# Side-chain swaps in a minibinder against yeast eIF3 subunit B

Target, from Saccharomyces cerevisiae eukaryotic translation initiation factor 3 subunit B: GPLGSDQYIVVNGAPVIPSAKVPVLKKALTSLFSKAGKVVNMEFPIDEATGKTKGFLFVECGSMNDAKKIIKSFHGKRLDLKHRLFLYTMKDVERYNSDD

Starting 94-residue binder: EIEKIGKILRKRLDKETLKELRKLLKELAEALEKGDEKRVEEVYDKLMDLREEIFKKFGQKTFQAVHQILEMIRNAKTPEEKKEIAKKAFEELQ

Modelled complex:
Amino acid sequence: GPLGSDQYIVVNGAPVIPSAKVPVLKKALTSLFSKAGKVVNMEFPIDEATGKTKGFLFVECGSMNDAKKIIKSFHGKRLDLKHRLFLYTMKDVERYNSDD
Amino acid sequence: EIEKIGKILRKRLDKETLKELRKLLKELAEALEKGDEKRVEEVYDKLMDLREEIFKKFGQKTFQAVHQILEMIRNAKTPEEKKEIAKKAFEELQ
Repeated sequence: GPLGSDQYIVVNGAPVIPSAKVPVLKKALTSLFSKAGKVVNMEFPIDEATGKTKGFLFVECGSMNDAKKIIKSFHGKRLDLKHRLFLYTMKDVERYNSDD
Repeated sequence: EIEKIGKILRKRLDKETLKELRKLLKELAEALEKGDEKRVEEVYDKLMDLREEIFKKFGQKTFQAVHQILEMIRNAKTPEEKKEIAKKAFEELQ
């Protein structure tokens, strides 16, 4: 994986939605995260079998500092009563997937 | 669908984590049966926390499996449907 990618974030806890609805959610989350740091891109993995998102997404930030600001502002925060967002750097995700 | 998810979780989770997940799903079903909305919210919140611990220990595929159960429960239209999903998931994790 992208081990030196401190400017990339994984966001867990997003709604599972049809791929057709991704642009609306992407715009909303981009607007939200942009209040804390620069967002360059946002990608939603799609489950081929269902045509729906997987409940997580990737965010490319303008810098490592932007990523840290976004995480600080939004990790553990409620999107609504039933959805809490959990944000991790891609570096942390790579470390979690290792066996050490 | 729940059966497929259950197979993934039984294969990937350790015994202690499976036991905790089953416990919370059972508590959720019981809270839904009683109509205890505050307790439903509390247990659902604990399930989200456990999902994140599962993510950290077992990775994204295992996270996705748990999250799918939670989304099925969230998207169900009635407390009865939510209860039945939680109960089915509990049974599939035995």

The site spanned the target's strands (N12, F56, F86, Y88), neighbouring loops (G13 to V16, K54, G55, R78, K82 to R84) and a helix (V93, Y96). The binder met it with helices 3 and 4. All structures and outcomes here were computed, not measured, and real binding may differ.

Each candidate was built on the best design so far, the current lead. Swaps are always in the binder.

## E52D

Carrying E52D, the complex was predicted to be far less stable than the starting design. On helix 3, E52 had hydrogen-bonded to target N12 and Y88 and rested against F86. Aspartate keeps the charge but probably fell short of these partners, and no reliable binding mode emerged.

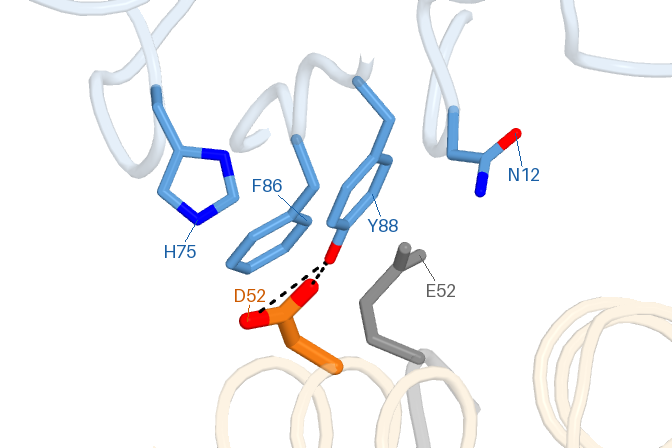
E52D near target N12, F86 and Y88, with the old side chain gray, the new one orange and target residues blue. Only one of the repeated predictions is pictured each time, with dashes for its possible hydrogen bonds; some don't hold up in repeat predictions, and the text doesn't count them.

## E52I and E71M

E52I with E71M strongly disfavored modelled binding. Hydrophobic side chains could replace neither E52's hydrogen bonds nor those from E71, on helix 4, to target H83 and the V16 backbone. The binder's placement became uncertain.

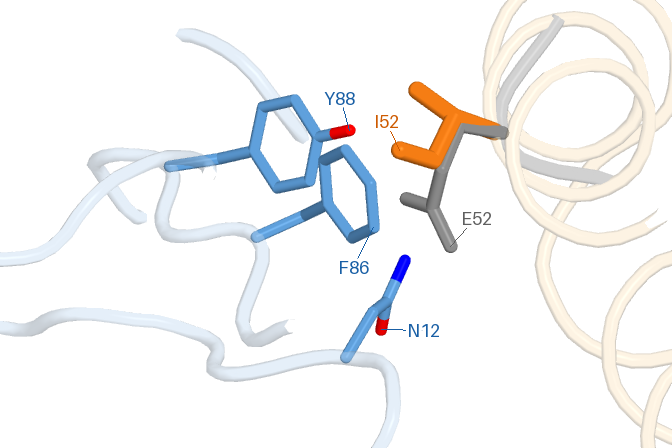
E52I laid onto the earlier pose, beside target N12, F86 and Y88.

## E41I, M48N, D49K and E71Q

With E41I, M48N, D49K and E71Q, the candidate fell far below the current lead in prediction. M48 had leaned on target R84, D49 had formed a salt bridge with it, and E41 had only grazed target K82. Lysine facing arginine may have been repulsive, but without a dependable pose no swap could be singled out.

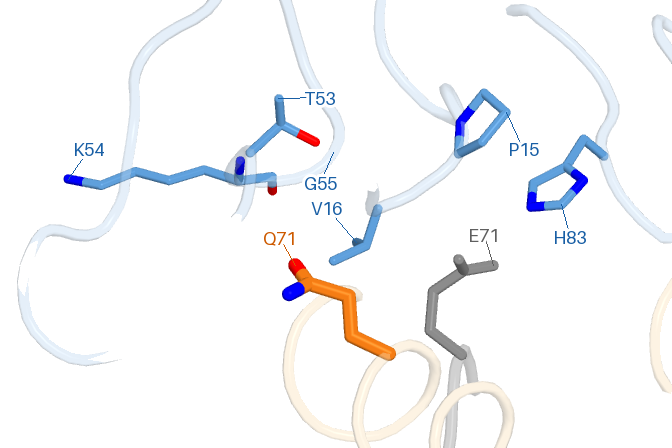
E71Q near target P15, V16 and H83.

## F63I and R74N

Due to F63I and R74N, both on helix 4, the predicted interaction was reinforced. I63 kept target N12 but lost G55 and F56, while N74 kept target K82 but lost the hydrogen bond to H83. These losses did not explain the gain, though removing a positive charge beside K82 may have helped. This candidate became the current lead.

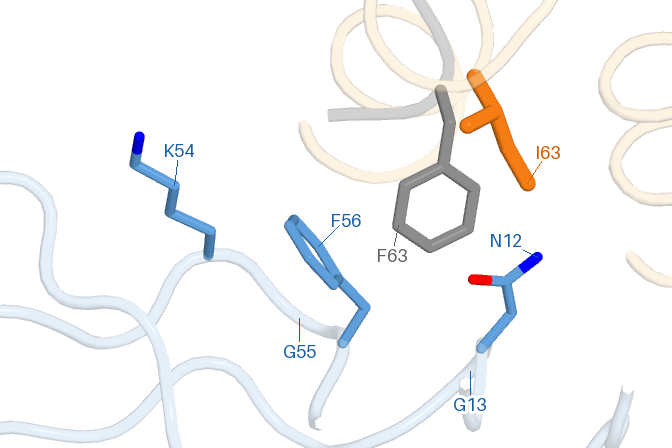
F63I near target N12, G55 and F56.

## D45N and F58E

Carrying D45N and F58E, the modelled complex appeared less stable than the current lead. On helix 3, N45 traded a salt bridge with target R78 for a hydrogen bond to R84, presumably a poorer bargain, although binder E41 picked up R78. Binder position 58 lost only a faint touch on target D100.

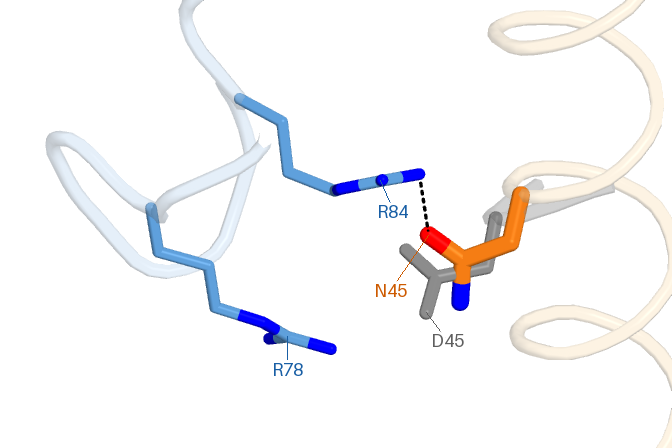
D45N near target R78 and R84.

## Q60W and E71S

Q60W and E71S on helix 4 sharply disfavored predicted binding. W60 spread over target V10, F56, F58 and N97 but gave up hydrogen bonds to N12 and N97. S71 still touched target V16, yet seemed too short to hydrogen-bond to its backbone or to H83. Either swap could have been responsible.

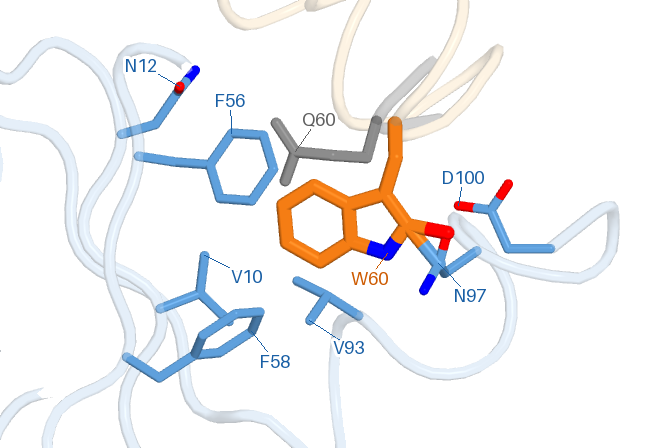
Q60W near target V10, N12, F56, F58 and N97.

## Y44K and F55D

The candidate with Y44K and F55D, both on helix 3, was predicted to underperform the current lead badly and found no convincing pose. Y44 had lain against target K82, and F55 against target N12, Y88, V93 and Y96. The swaps likely set like charges together and pushed an acid into a largely hydrophobic patch.

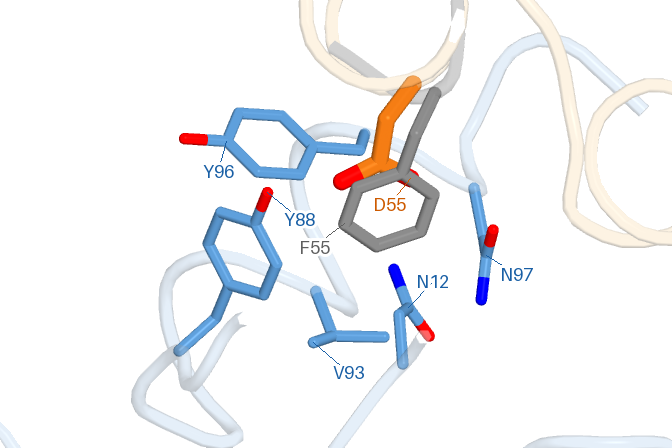
F55D laid onto the earlier pose, beside target Y88, V93 and Y96.

## D45V

Due to D45V, the computed interaction was undermined. Valine merely brushed target R78 and R84, and the salt bridge to R78 disappeared. This lone swap suggested that the acid mattered, consistent with the D45N candidate.

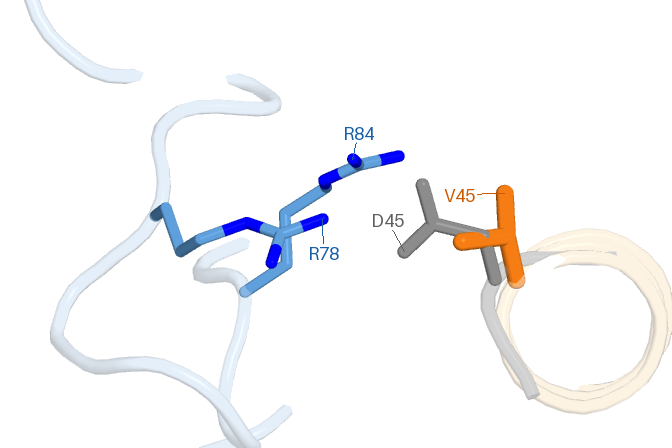
D45V near target R78 and R84.

## R12S

Carrying R12S, the complex was predicted to be about as stable as the current lead. Neither residue at this helix 1 position held lasting contact with the target, which probably explained the indifference. The swap was not kept.

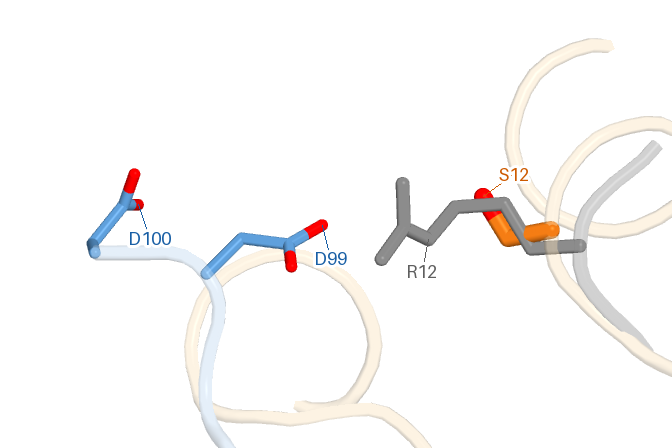
R12S with target D99 and D100.

## F55Y and F58W

F55Y and F58W on helix 3 disfavored modelled binding. Y55 retained target N12, Y88 and Y96 but lost V93, perhaps because its hydroxyl suited that nonpolar spot poorly. W58 made no stable contact, and binder Q60 lost its hydrogen bond to target N12.

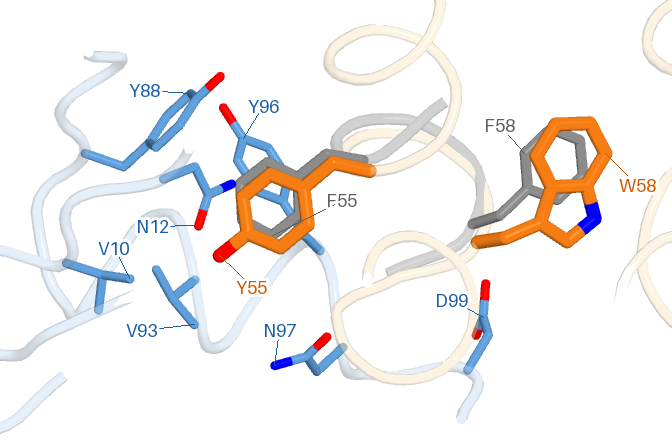
F55Y and F58W with target N12, Y88, V93 and Y96.

## D49Y, F55M, Q60W and N74Y

With D49Y, F55M, Q60W and N74Y, the binder was expected to trail the current lead by a wide margin. Y49 replaced the salt bridge to target R84 with packing on R84 and F86, and M55 lost target N12 and V93. W60 reached target V10 and Y74 reached H83, but the added packing apparently did not compensate.

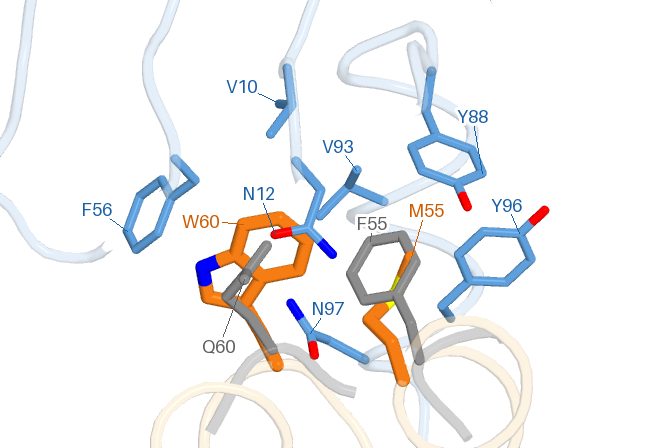
Q60W and F55M near target V10, F56, Y88 and Y96.

## I63F

Due to I63F, the predicted interaction was strengthened. The restored ring again covered target G55 and F56 as well as N12, plausibly because glycine leaves room for a flat side chain. This became the current lead. It differed from the start only by R74N, pointing to that swap as the source of the earlier gain.

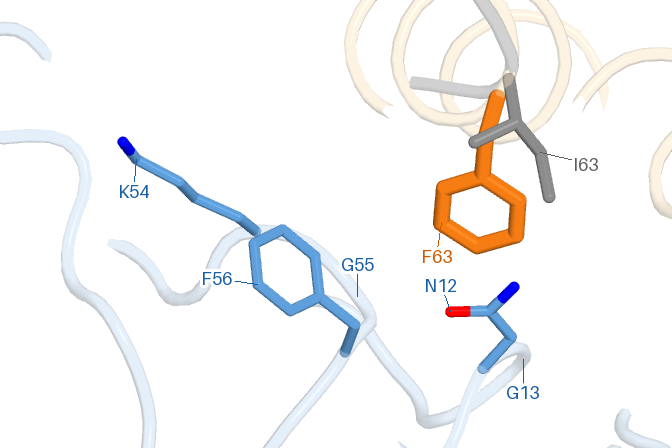
I63F near target N12, G55 and F56.

## M48Q, G59M, F63Y and Q64K

Carrying M48Q, G59M, F63Y and Q64K, the modelled complex appeared much less stable, with no trustworthy pose. M48 had contacted target R84, the loop residue G59 had skimmed Y96, and Q64 had lain against target K54 and F56. Lysine beside K54, or a hydroxyl crowding the snug F63 site, could have contributed.

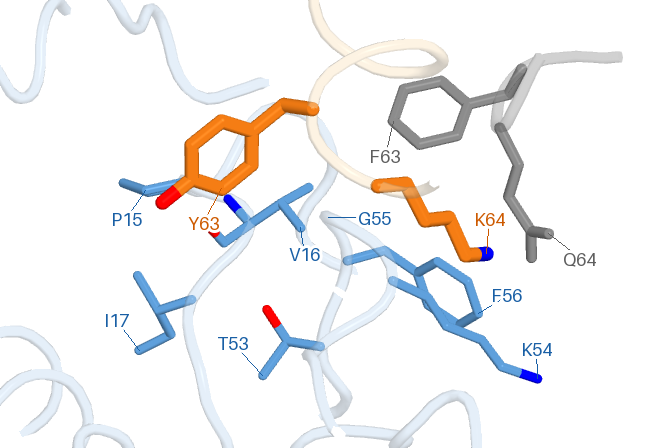
F63Y and Q64K laid onto the earlier pose, beside target K54, G55 and F56.

## R22K, M48A, F58Y and Q60Y

R22K, M48A, F58Y and Q60Y together favored predicted binding. Y60 exchanged a hydrogen bond to target N12 for packing across V10, F56 and V93, a hydrophobic surface suited to a ring. A48 let go of target R84, which gained a salt bridge from binder D45. K22, on helix 2, and Y58 stayed out of steady contact. Y60 was a plausible contributor, though not isolated, and all four swaps entered the current lead.

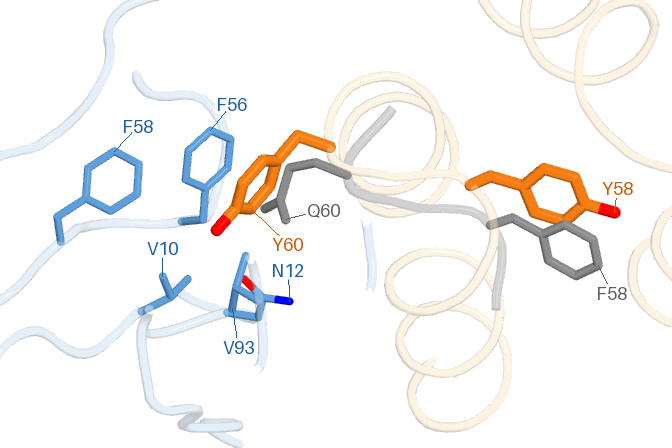
Q60Y and F58Y with target V10, F56 and V93.

## Y60N, I69V, I73L and N74K

With Y60N, I69V, I73L and N74K, all on helix 4, the candidate greatly underperformed the current lead in prediction. N60 kept target F56 but lost V10 and V93. K74 hardly reached target K82 or H83, possibly reflecting charge repulsion. Positions 69 and 73 had no steady target contact before or after.

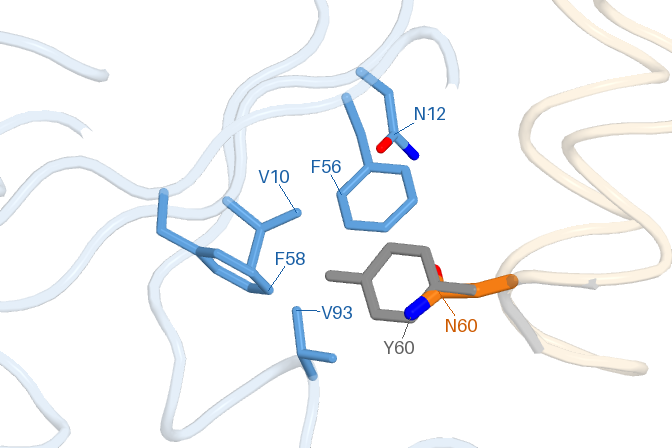
Y60N near target V10, F56 and V93.

## F63R

Due to F63R, the modelled interaction was severely undermined. Arginine left target N12, G55 and F56 to hydrogen-bond with the backbone of R95 and Y96. The pose shifted, and binder D49 lost its salt bridge to target R84. A charged side chain seemed a poor substitute for the ring.

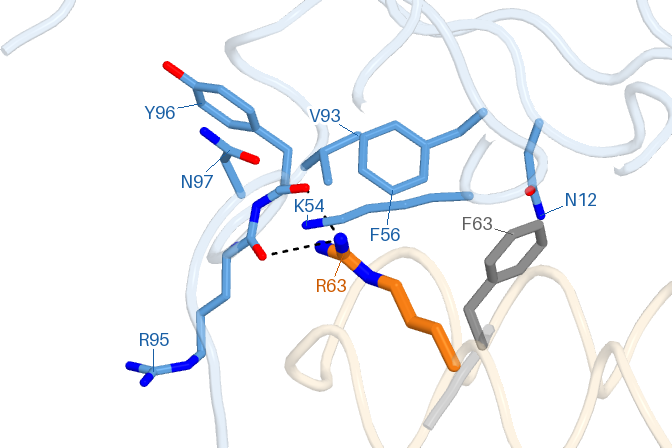
F63R with target N12, F56, R95 and Y96.

## The resulting design

The best design carried R22K, M48A, F58Y, Q60Y and R74N. It was predicted to bind far better than the start, with a confidently modelled interface.

Final sequence: EIEKIGKILRKRLDKETLKELKKLLKELAEALEKGDEKRVEEVYDKLADLREEIFKKYGYKTFQAVHQILEMINNAKTPEEKKEIAKKAFEELQ

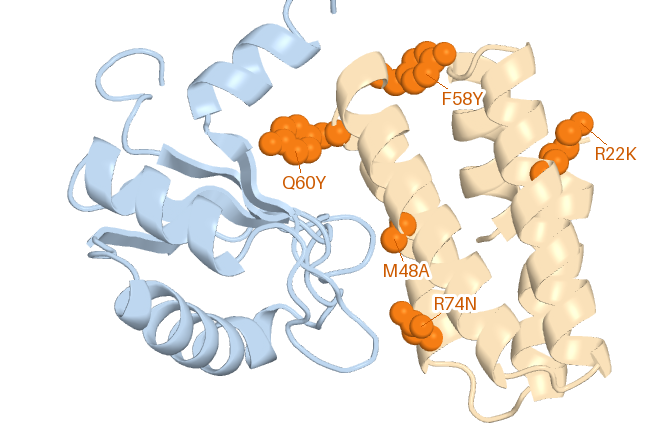
The whole final complex, with the target pale blue, the binder pale orange and side chains that differ from the start as orange spheres.

## What the target wanted

The predictions favored aromatic rings at binder positions 55, 60 and 63: phenylalanine against target Y88 and V93, tyrosine across V10, F56 and V93, and phenylalanine over N12, G55 and F56. Only position 63 was tested alone, and tryptophan at 60 appeared only in poorer candidates.

They also favored glutamate at binder position 52, reaching target N12 and Y88, and at 71, reaching H83 and the V16 backbone, although 71 was never changed alone. Aspartates at binder positions 45 and 49 suited target R78 and R84, and a neutral asparagine at 74 suited K82. Binder K56, Q64 and H67 completed the interface.

The predictions argued against shortening E52, removing the acid at 45, or placing isoleucine or arginine at 63. More tentatively, from combined swaps, they discouraged replacing F55 or setting positive charges beside the target's lysines and arginines.